The target is formylmethanofuran dehydrogenase.

Target sequence: MKNYDDVVEFHGHSCPGLALGYRVSLRALREFKKRSEDEELVAIVENNSCAVDAVQAMTGCTFGKGNLIFRDFGKQVYTFIVRPSGRGIRISVDWKRPPETEAEKTAWERYAGGDRSKKVIQIVHDRKAARVRHILDIDDRELMKVTKSEQKKLPPQAEIYQSIVCERCGEKVAEPKVRIKDGNLVCIPCMEGKR

Starting minibinder: MTRGLGDFTGEEMAQIFKLSRELAEQPEAQNPDAGVSADELWSFMDDFPPDSLERRERLVEDAMRILGLDTPDALAAYLEARR

Here is the predicted structure of the unmutated complex.
């Protein structure tokens, strides 16, 4: 099982959103520790923040494998289910940000305004690190609400399709994503005039 | 002159950052039709300090969406009205 440093290495930097996703993933892995080999874990994420990278790295639910499903609702909500049963949990993150000092508020405002003095940079860096540490250290019950979830209608498994060449741009397109424009087989971007 | 997303002064960017923090602390004052919450905006700022042109433009764009403002000029007018 990956630790937080492994997740930072995957993502490219440490940040509060990554730490939130790490904690969510730890909670999910505890729930599904003893799943059978026939069960496939699926993550349904309701945002596309840094936290989703932690979910992918920790749980192996990835966009490319088709077992990470994105719902663009802008919510810090993560549902973990297993196929075929649909049993699982829903995790809603409710992190209460620690209060900022006046020095921190001023430094971040100056930083946003272009101040790159050593003192400002140090305060900005220290606050970011402190927020990550807070997230990694607090109790699950102060960070997230976990409820049981059962999905009757499961997200579909990934399918493999033949490719068709777009007649406008020459790029390969998976067959279900091909459209017809003026009698030609085209990709969606070419259909929408974005080329 | 018509503003692009990158046409805010350092003072204006500081005001936008302060405004974004205030919006995240007062979620009931947010535009429910924005498609992005103030918590998401603040989470972005926690994750990505505005240390590049791209990140500063993202902060401007997200503030506009939360406030329901259609243009950078409208955001600039909003900031001026708060002075």
């Amino acid at each position: 099982m990956k630790n937080y440093d492994d997740v930072v290495e995957f993502h490219g930097h440490s940040c509060p959103g990554l730490a939130l996703g790490y904690r969510v993933s730890l909670r999910a892995l505890r729930e599904f520790k003893k799943r059978s080999e026939d069960e496939e874990l699926v993550a349904i994420v309701e945002n596309n923040s840094c936290a989703v990278d932690a979910v992918q790295a920790m749980t192996g639910c990835t966009f490319g494998k088709g077992n990470l499903i994105f719902r663009d609702f802008g919510k810090q909500v993560y549902t973990f289910i297993v196929r075929p049963s649909g049993r699982g949990i829903r995790i809603s993150v409710d992190w209460k940000r620690p209060p900022e000092t006046e020095a921190e508020k001023t430094a971040w405002e100056r930083y946003a305004g272009g101040d790159r003095s050593k003192k400002v940079i140090q305060i900005v860096h220290d606050r970011k690190a402190a927020r990550v540490r807070h997230i990694l250290d607090i109790d699950d019950r102060e960070l997230m609400k976990v409820t049981k979830s059962e999905q009757k209608k499961l997200p579909p498994q990934a399918e493999i399709y033949q490719s068709i060449v777009c007649e406008r741009c020459g790029e390969k397109v998976a067959e279900p994503k091909v459209r017809i424009k003026d009698g030609n087989l085209v990709c969606i971007p070419c259909m929408e005039g974005k080329r | 002159m018509t503003r692009g997303l990158g046409d805010f002064t350092g003072e204006e960017m500081a005001q936008i950052f302060k405004l974004s923090r205030e919006l995240a602390e007062q979620p009931e004052a947010q535009n429910p039709d924005a498609g992005v919450s103030a918590d998401e905006l603040w989470s972005f700022m926690d994750d990505f300090p505005p240390d590049s042109l791209e990140r500063r433009e993202r902060l401007v764009e997200d503030a506009m969406r939360i406030l329901g403002l259609d243009t950078p000029d409208a955001l600039a007018a909003y900031l001026e009205a708060r002075r």

All structures and binding outcomes here are predictions from a computed interface, with nothing measured experimentally.

## Step 1: Gln30, Asp62 and Tyr78

The binder takes Gln30→Trp/Asp62→Met/Tyr78→Lys, and the modelled interaction gets stronger. These positions, in a loop, helix 3 and helix 4 respectively, make no lasting target contact before or after. Elsewhere, binder Asp51 loses its hydrogen bond to target Tyr111. The contacts do not explain the gain, but this variant becomes the current lead.

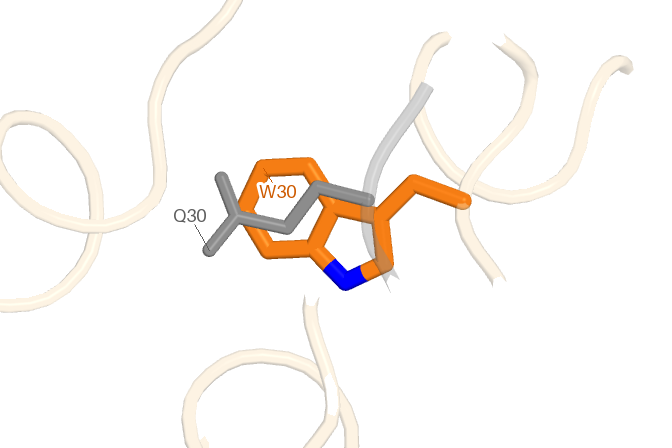
Gln30→Trp, with the old side chain gray and the new one orange; target residues, blue in close-ups, are too distant to appear here. In every panel, a dashed line is a polar contact in that particular model; the text goes by what most predictions agree on, which may be fewer bonds.

## Step 2: Asp46

Asp46→Glu in helix 2 leaves the modelled interaction about the same, so the lead keeps aspartate. The longer acid retains the salt bridge to target Arg131, trades target Arg97 for Arg127 and meets target Pro16, while binder Pro49 loses touch with target Val124. This cluster of arginines seems able to partner either acid.

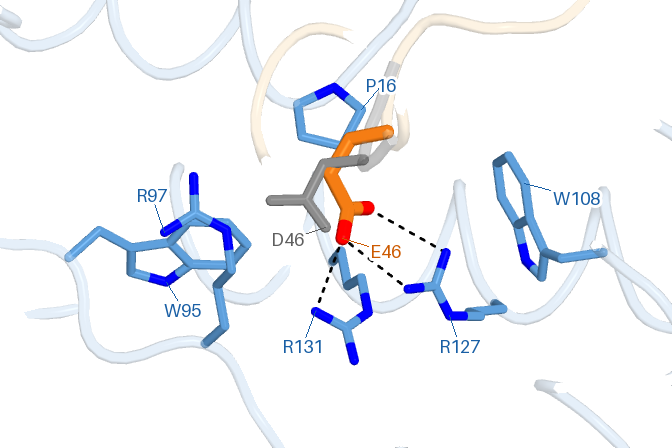
Asp46→Glu among target Pro16, Arg97, Arg127 and Arg131.

## Step 3: Arg21, Ser43 and Asp47

With Arg21→Trp/Ser43→Lys/Asp47→Asn, the modelled interaction gets much weaker, and the binder cannot be placed reliably. In the current lead, Arg21 on helix 1 pairs with target Glu100. On helix 2, Ser43 grazes target Arg97, and Asp47 hydrogen-bonds to the backbone of target Gly17. Losing either charge, or putting lysine near an arginine, could be responsible.

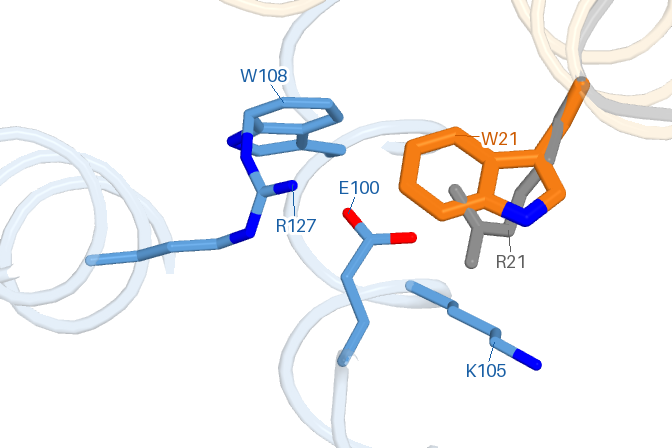
Arg21→Trp, overlaid on the earlier pose, with target Glu100, Lys105, Trp108 and Arg127.

## Step 4: Met45

Met45→Ala alone makes the modelled interaction much weaker, leaving no dependable binding arrangement. This helix 2 methionine only brushes target Trp108, so direct contact hardly explains the loss. Its long hydrophobic side chain may instead support the binder's own packing.

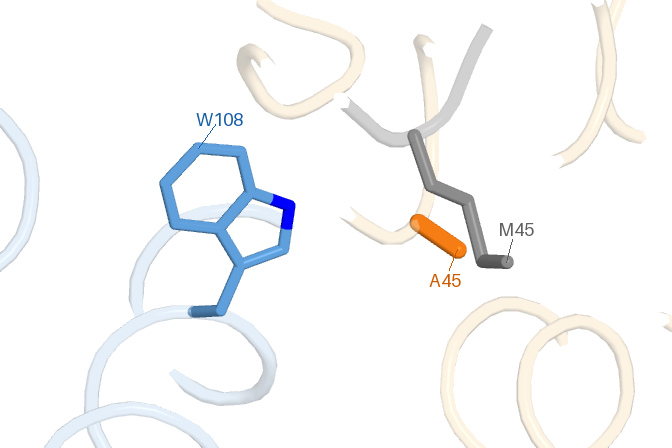
Met45→Ala beside target Trp108.

## Step 5: Met13, Met45 and Phe48

Next comes Met13→Trp/Met45→Lys/Phe48→Met, and the modelled interaction is far weaker. The original contacts are all light: Met13 in helix 1 with target Ala112 and Gly113, and Met45 and loop residue Phe48 with target Trp108. The variant has no trustworthy placement. Losing Met45 could be enough, given step 4, though the other mutations may contribute.

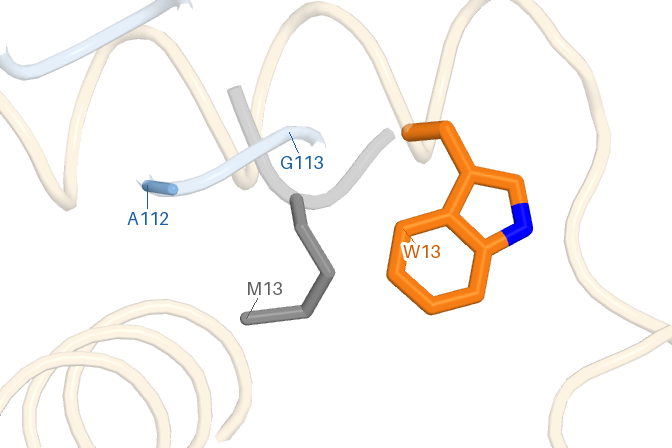
Met13→Trp, overlaid on the earlier pose, near target Ala112 and Gly113.

## Step 6: Ala14, Phe17 and Glu40

Ala14→Asn/Phe17→Ile/Glu40→Gln greatly weakens the modelled interaction and leaves the binder's position uncertain. In the lead's helix 1, Phe17 rests against target Trp108, Glu109 and Ala112, while Ala14 makes only glancing contact. Glu40 in helix 2 lies against target Gly74. A smaller, branched isoleucine may cover the target less well than the aromatic ring, but that mutation is not isolated.

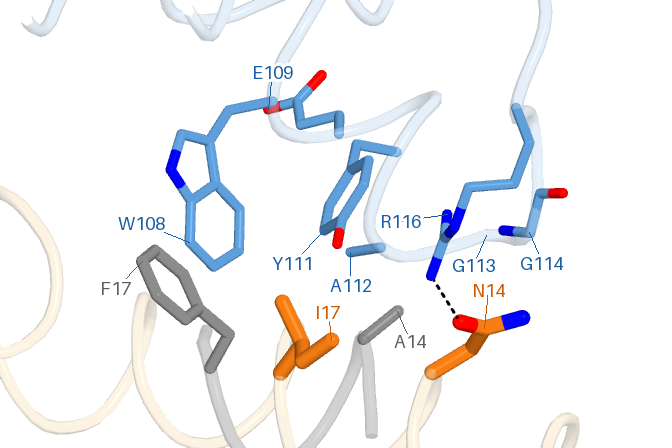
Phe17→Ile/Ala14→Asn with target Trp108, Glu109, Ala112 and Gly113.

## Step 7: Gly10, Asp46 and Asp47

After Gly10→Asp/Asp46→Ala/Asp47→Glu, the modelled interaction is much weaker, and no convincing complex emerges. Alanine cannot keep binder Asp46's salt bridges to target Arg97 and Arg131, and a longer acid at position 47 may fit poorly against target Cys15 and Gly17. Helix 1 also gains a charged side chain where Gly10 skims target Gly113. Any of these could matter.

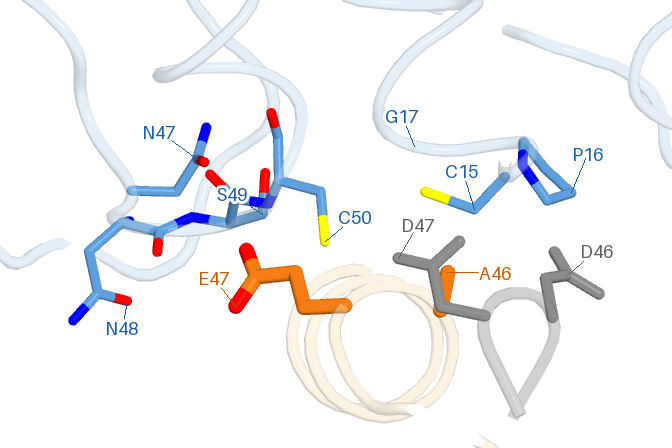
Asp47→Glu/Asp46→Ala, overlaid on the earlier pose, with target Cys15, Pro16, Gly17 and Cys50.

## Step 8: Glu40, Arg55 and Arg56

Glu40→Gln/Arg55→Gln/Arg56→Gln strengthens the modelled interaction, and all three mutations join the current lead. Binder Gln40 sits against target Gly74 as glutamate did. In helix 3, position 55 has no lasting target contact either way, while Gln56 removes a positive charge close to target Arg116. Binder Asp47 and Phe48 now reach target Cys50, and binder Asp51 regains its hydrogen bond to target Tyr111. Reduced repulsion or these added contacts may help, but no single mutation can take the credit.

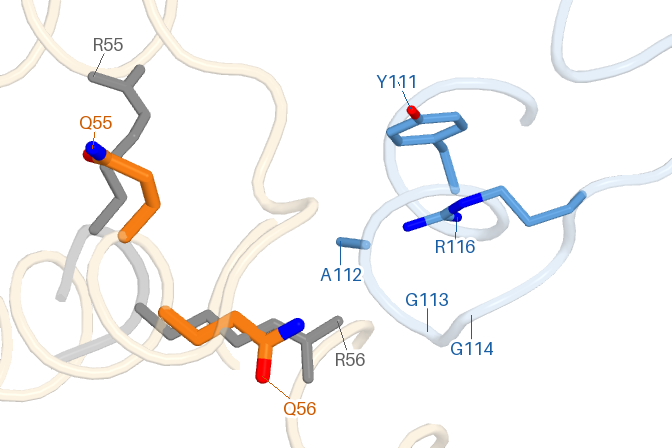
Arg56→Gln/Arg55→Gln with target Tyr111, Ala112 and Arg116.

## Step 9: Ala14, Lys18 and Trp42

The combination Ala14→Met/Lys18→Arg/Trp42→Met gives a weaker modelled interaction. Helix 1 actually gains contact: Met14 settles against target Glu109, and Arg18 adds a salt bridge to it. In helix 2, Met42 still touches target Arg97, but lacks the broad aromatic face that suits an arginine. That loss may outweigh the gains, although the contacts alone do not settle it.

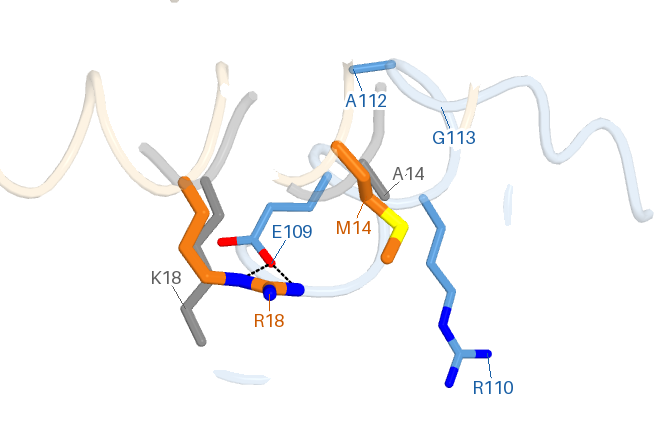
Ala14→Met/Lys18→Arg near target Glu109, Arg110, Ala112 and Gly113.

## Step 10: Phe17, Asp39 and Pro50

With Phe17→Glu/Asp39→Glu/Pro50→Tyr, the modelled interaction weakens sharply and the binder shifts. Glu17 keeps only target Trp108 of phenylalanine's partners. In the binder's loop, Tyr50 gives up proline's contact with target Ala112 and just grazes Tyr111, while Glu39 in helix 2 preserves the bridge to target Arg97. Binder Arg21 loses its bridge to target Glu109 and ends up near the positive target Arg127. An acid at position 17 plausibly suits this partly hydrophobic, partly acidic patch poorly, though losing proline may also matter.

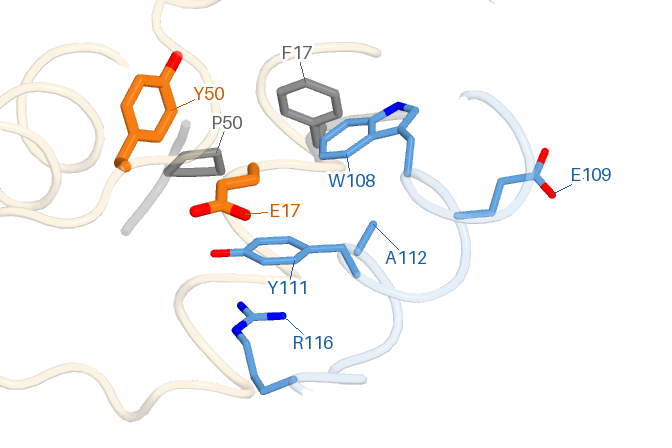
Phe17→Glu/Pro50→Tyr with target Trp108, Glu109, Tyr111 and Ala112.

## Step 11: Lys18, Asp47 and Asp51

Lys18→Glu/Asp47→Thr/Asp51→Asn yields a much weaker modelled interaction, with no reliable docked position. In the lead, Lys18 lies against target Glu109, where another acid might be repelled. Threonine may not reproduce Asp47's fit with target Cys15, Cys50 and the Gly17 backbone, and the loop mutation could alter Asp51's hydrogen bond to target Tyr111.

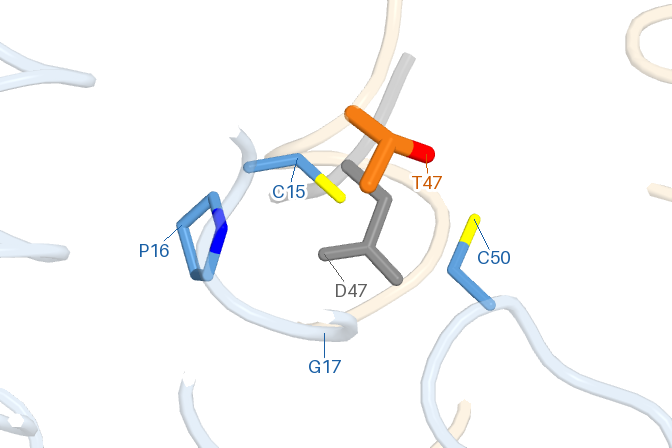
Asp47→Thr beside target Cys15, Pro16, Gly17 and Cys50.

## Step 12: Pro49

The loop mutation Pro49→Asp makes the modelled interaction stronger and is carried into the current lead. Proline touches target Trp108, Tyr111 and Val124, whereas aspartate has no consistent partner. Binder Pro50 gains contact with target Tyr111, but binder Asp39 and Ser43 lose their polar links to target Arg97, and binder Asp46 loses its bridge to target Arg127. The loop may sit more comfortably without this rigid proline; the contacts themselves do not explain the gain.

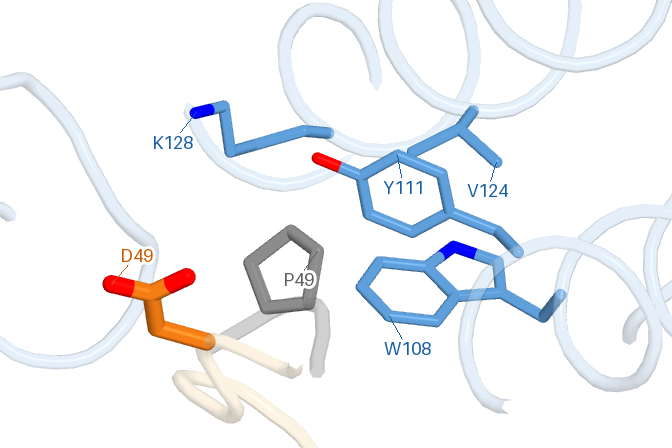
Pro49→Asp with target Trp108, Tyr111, Val124 and Lys128.

## Step 13: Gln56

The reversal Gln56→Arg leaves the modelled interaction essentially unchanged, and the lead keeps glutamine. Neither side chain holds a target contact from helix 3 in this background. That casts doubt on reduced repulsion as the explanation for step 8, though the binder's loop has since changed.

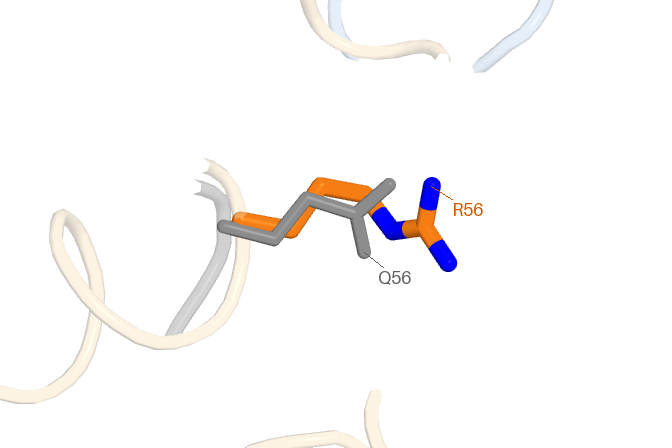
Gln56→Arg, with no target residue near enough to show.

## Step 14: Arg21

On its own, Arg21→Gln weakens the modelled interaction. Glutamine still leans on target Lys105 but cannot form arginine's salt bridges to target Glu100 and Glu109. New contacts, including a bridge from binder Glu25 to target Lys105, do not make up the difference. A long, positive side chain appears valuable at this point on helix 1.

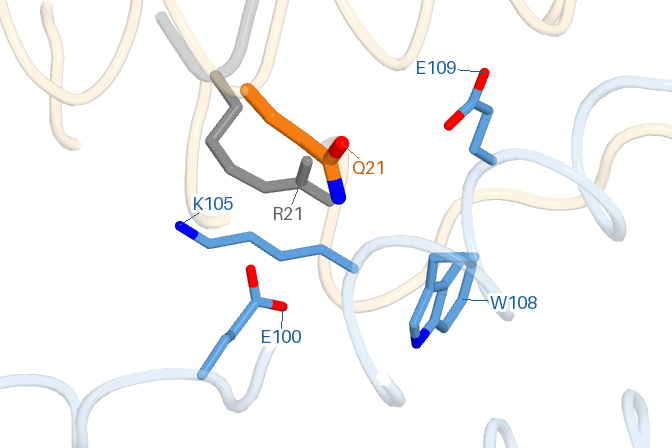
Arg21→Gln among target Glu100, Lys105, Trp108 and Glu109.

## Step 15: Gln40, Asp47 and Phe48

Under Gln40→Ala/Asp47→Phe/Phe48→Met, the modelled interaction becomes far weaker, and the complex is too uncertain to interpret. The lead's Gln40 touches target Gly74, and its Phe48 touches target Ala112. Position 47 is a likely culprit, since a bulky phenylalanine side chain cannot hydrogen-bond to the backbone of target Gly17, but its effect is not separated from the others.

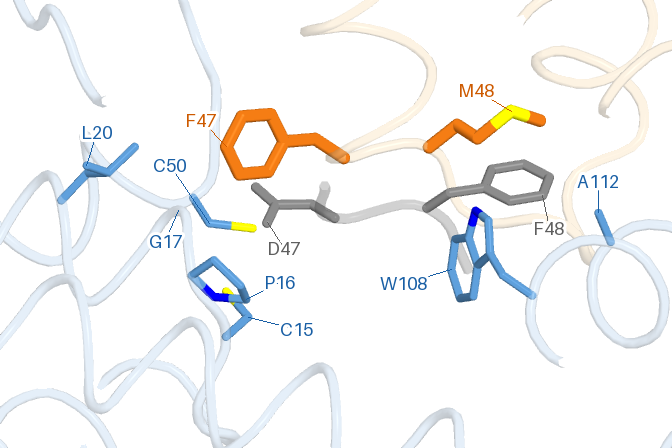
Asp47→Phe/Phe48→Met with target Cys15, Gly17, Cys50, Trp108 and Ala112.

## Step 16: Met13, Ala14 and Arg21

Met13→Leu/Ala14→Glu/Arg21→Glu, all in helix 1, makes the modelled interaction weaker. Leu13 keeps methionine's faint contacts, and Glu14 rests against target Glu109 and Arg110. Glu21 puts a negative charge beside target Glu100 and Glu109, where arginine forms salt bridges. Exchanging attraction for repulsion probably contributes, in line with step 14.

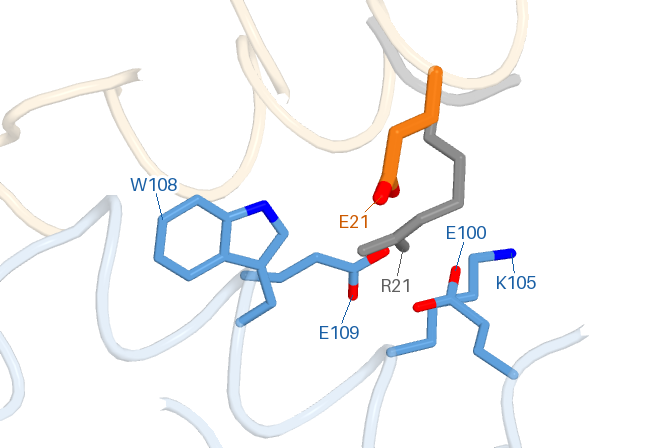
Arg21→Glu among target Glu100, Lys105, Trp108 and Glu109.

## What the target wants

The best design is the lead from step 12, carrying Gln30→Trp/Glu40→Gln/Pro49→Asp/Arg55→Gln/Arg56→Gln/Asp62→Met/Tyr78→Lys. Its modelled interaction is much stronger than the starting design's, and its interface is predicted with confidence.

Final sequence: MTRGLGDFTGEEMAQIFKLSRELAEQPEAWNPDAGVSADQLWSFMDDFDPDSLEQQERLVEMAMRILGLDTPDALAAKLEARR

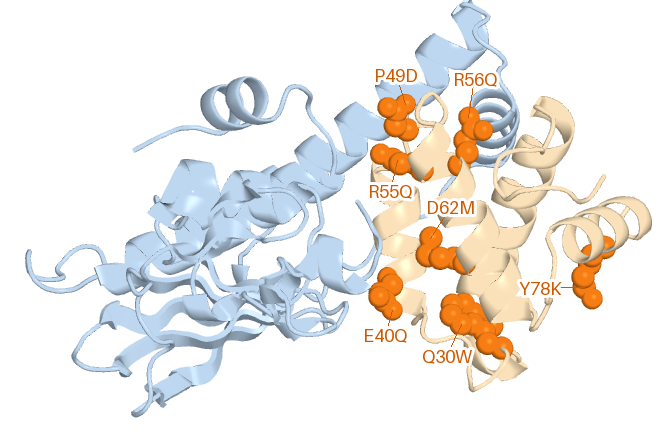
The final complex, with the target pale blue, the binder pale orange and the mutated side chains as orange spheres.

On the binder's helix 1, the predictions favor an aromatic Phe17 against target Trp108, Glu109 and Ala112, and a positive Arg21 bridging target Glu100 and Glu109. On helix 2, they favor Trp42 against target Arg97, either acid at position 46 facing the target's arginines, and a short Asp47 at the backbone of target Gly17. Binder Met45 is worth keeping despite its slight contact. In the following loop, aspartate is preferred over proline at position 49, while Pro50 meets target Tyr111 and Ala112, and Asp51 pairs with target Arg116.

The predictions argue against neutralizing or reversing the charge at binder position 21, shrinking Met45, or replacing Phe17, Trp42 or Asp47, although the evidence for those last three comes only from combined mutations. They also favor judging the whole interface over simply adding contacts, since an extra salt bridge can accompany weaker predicted binding.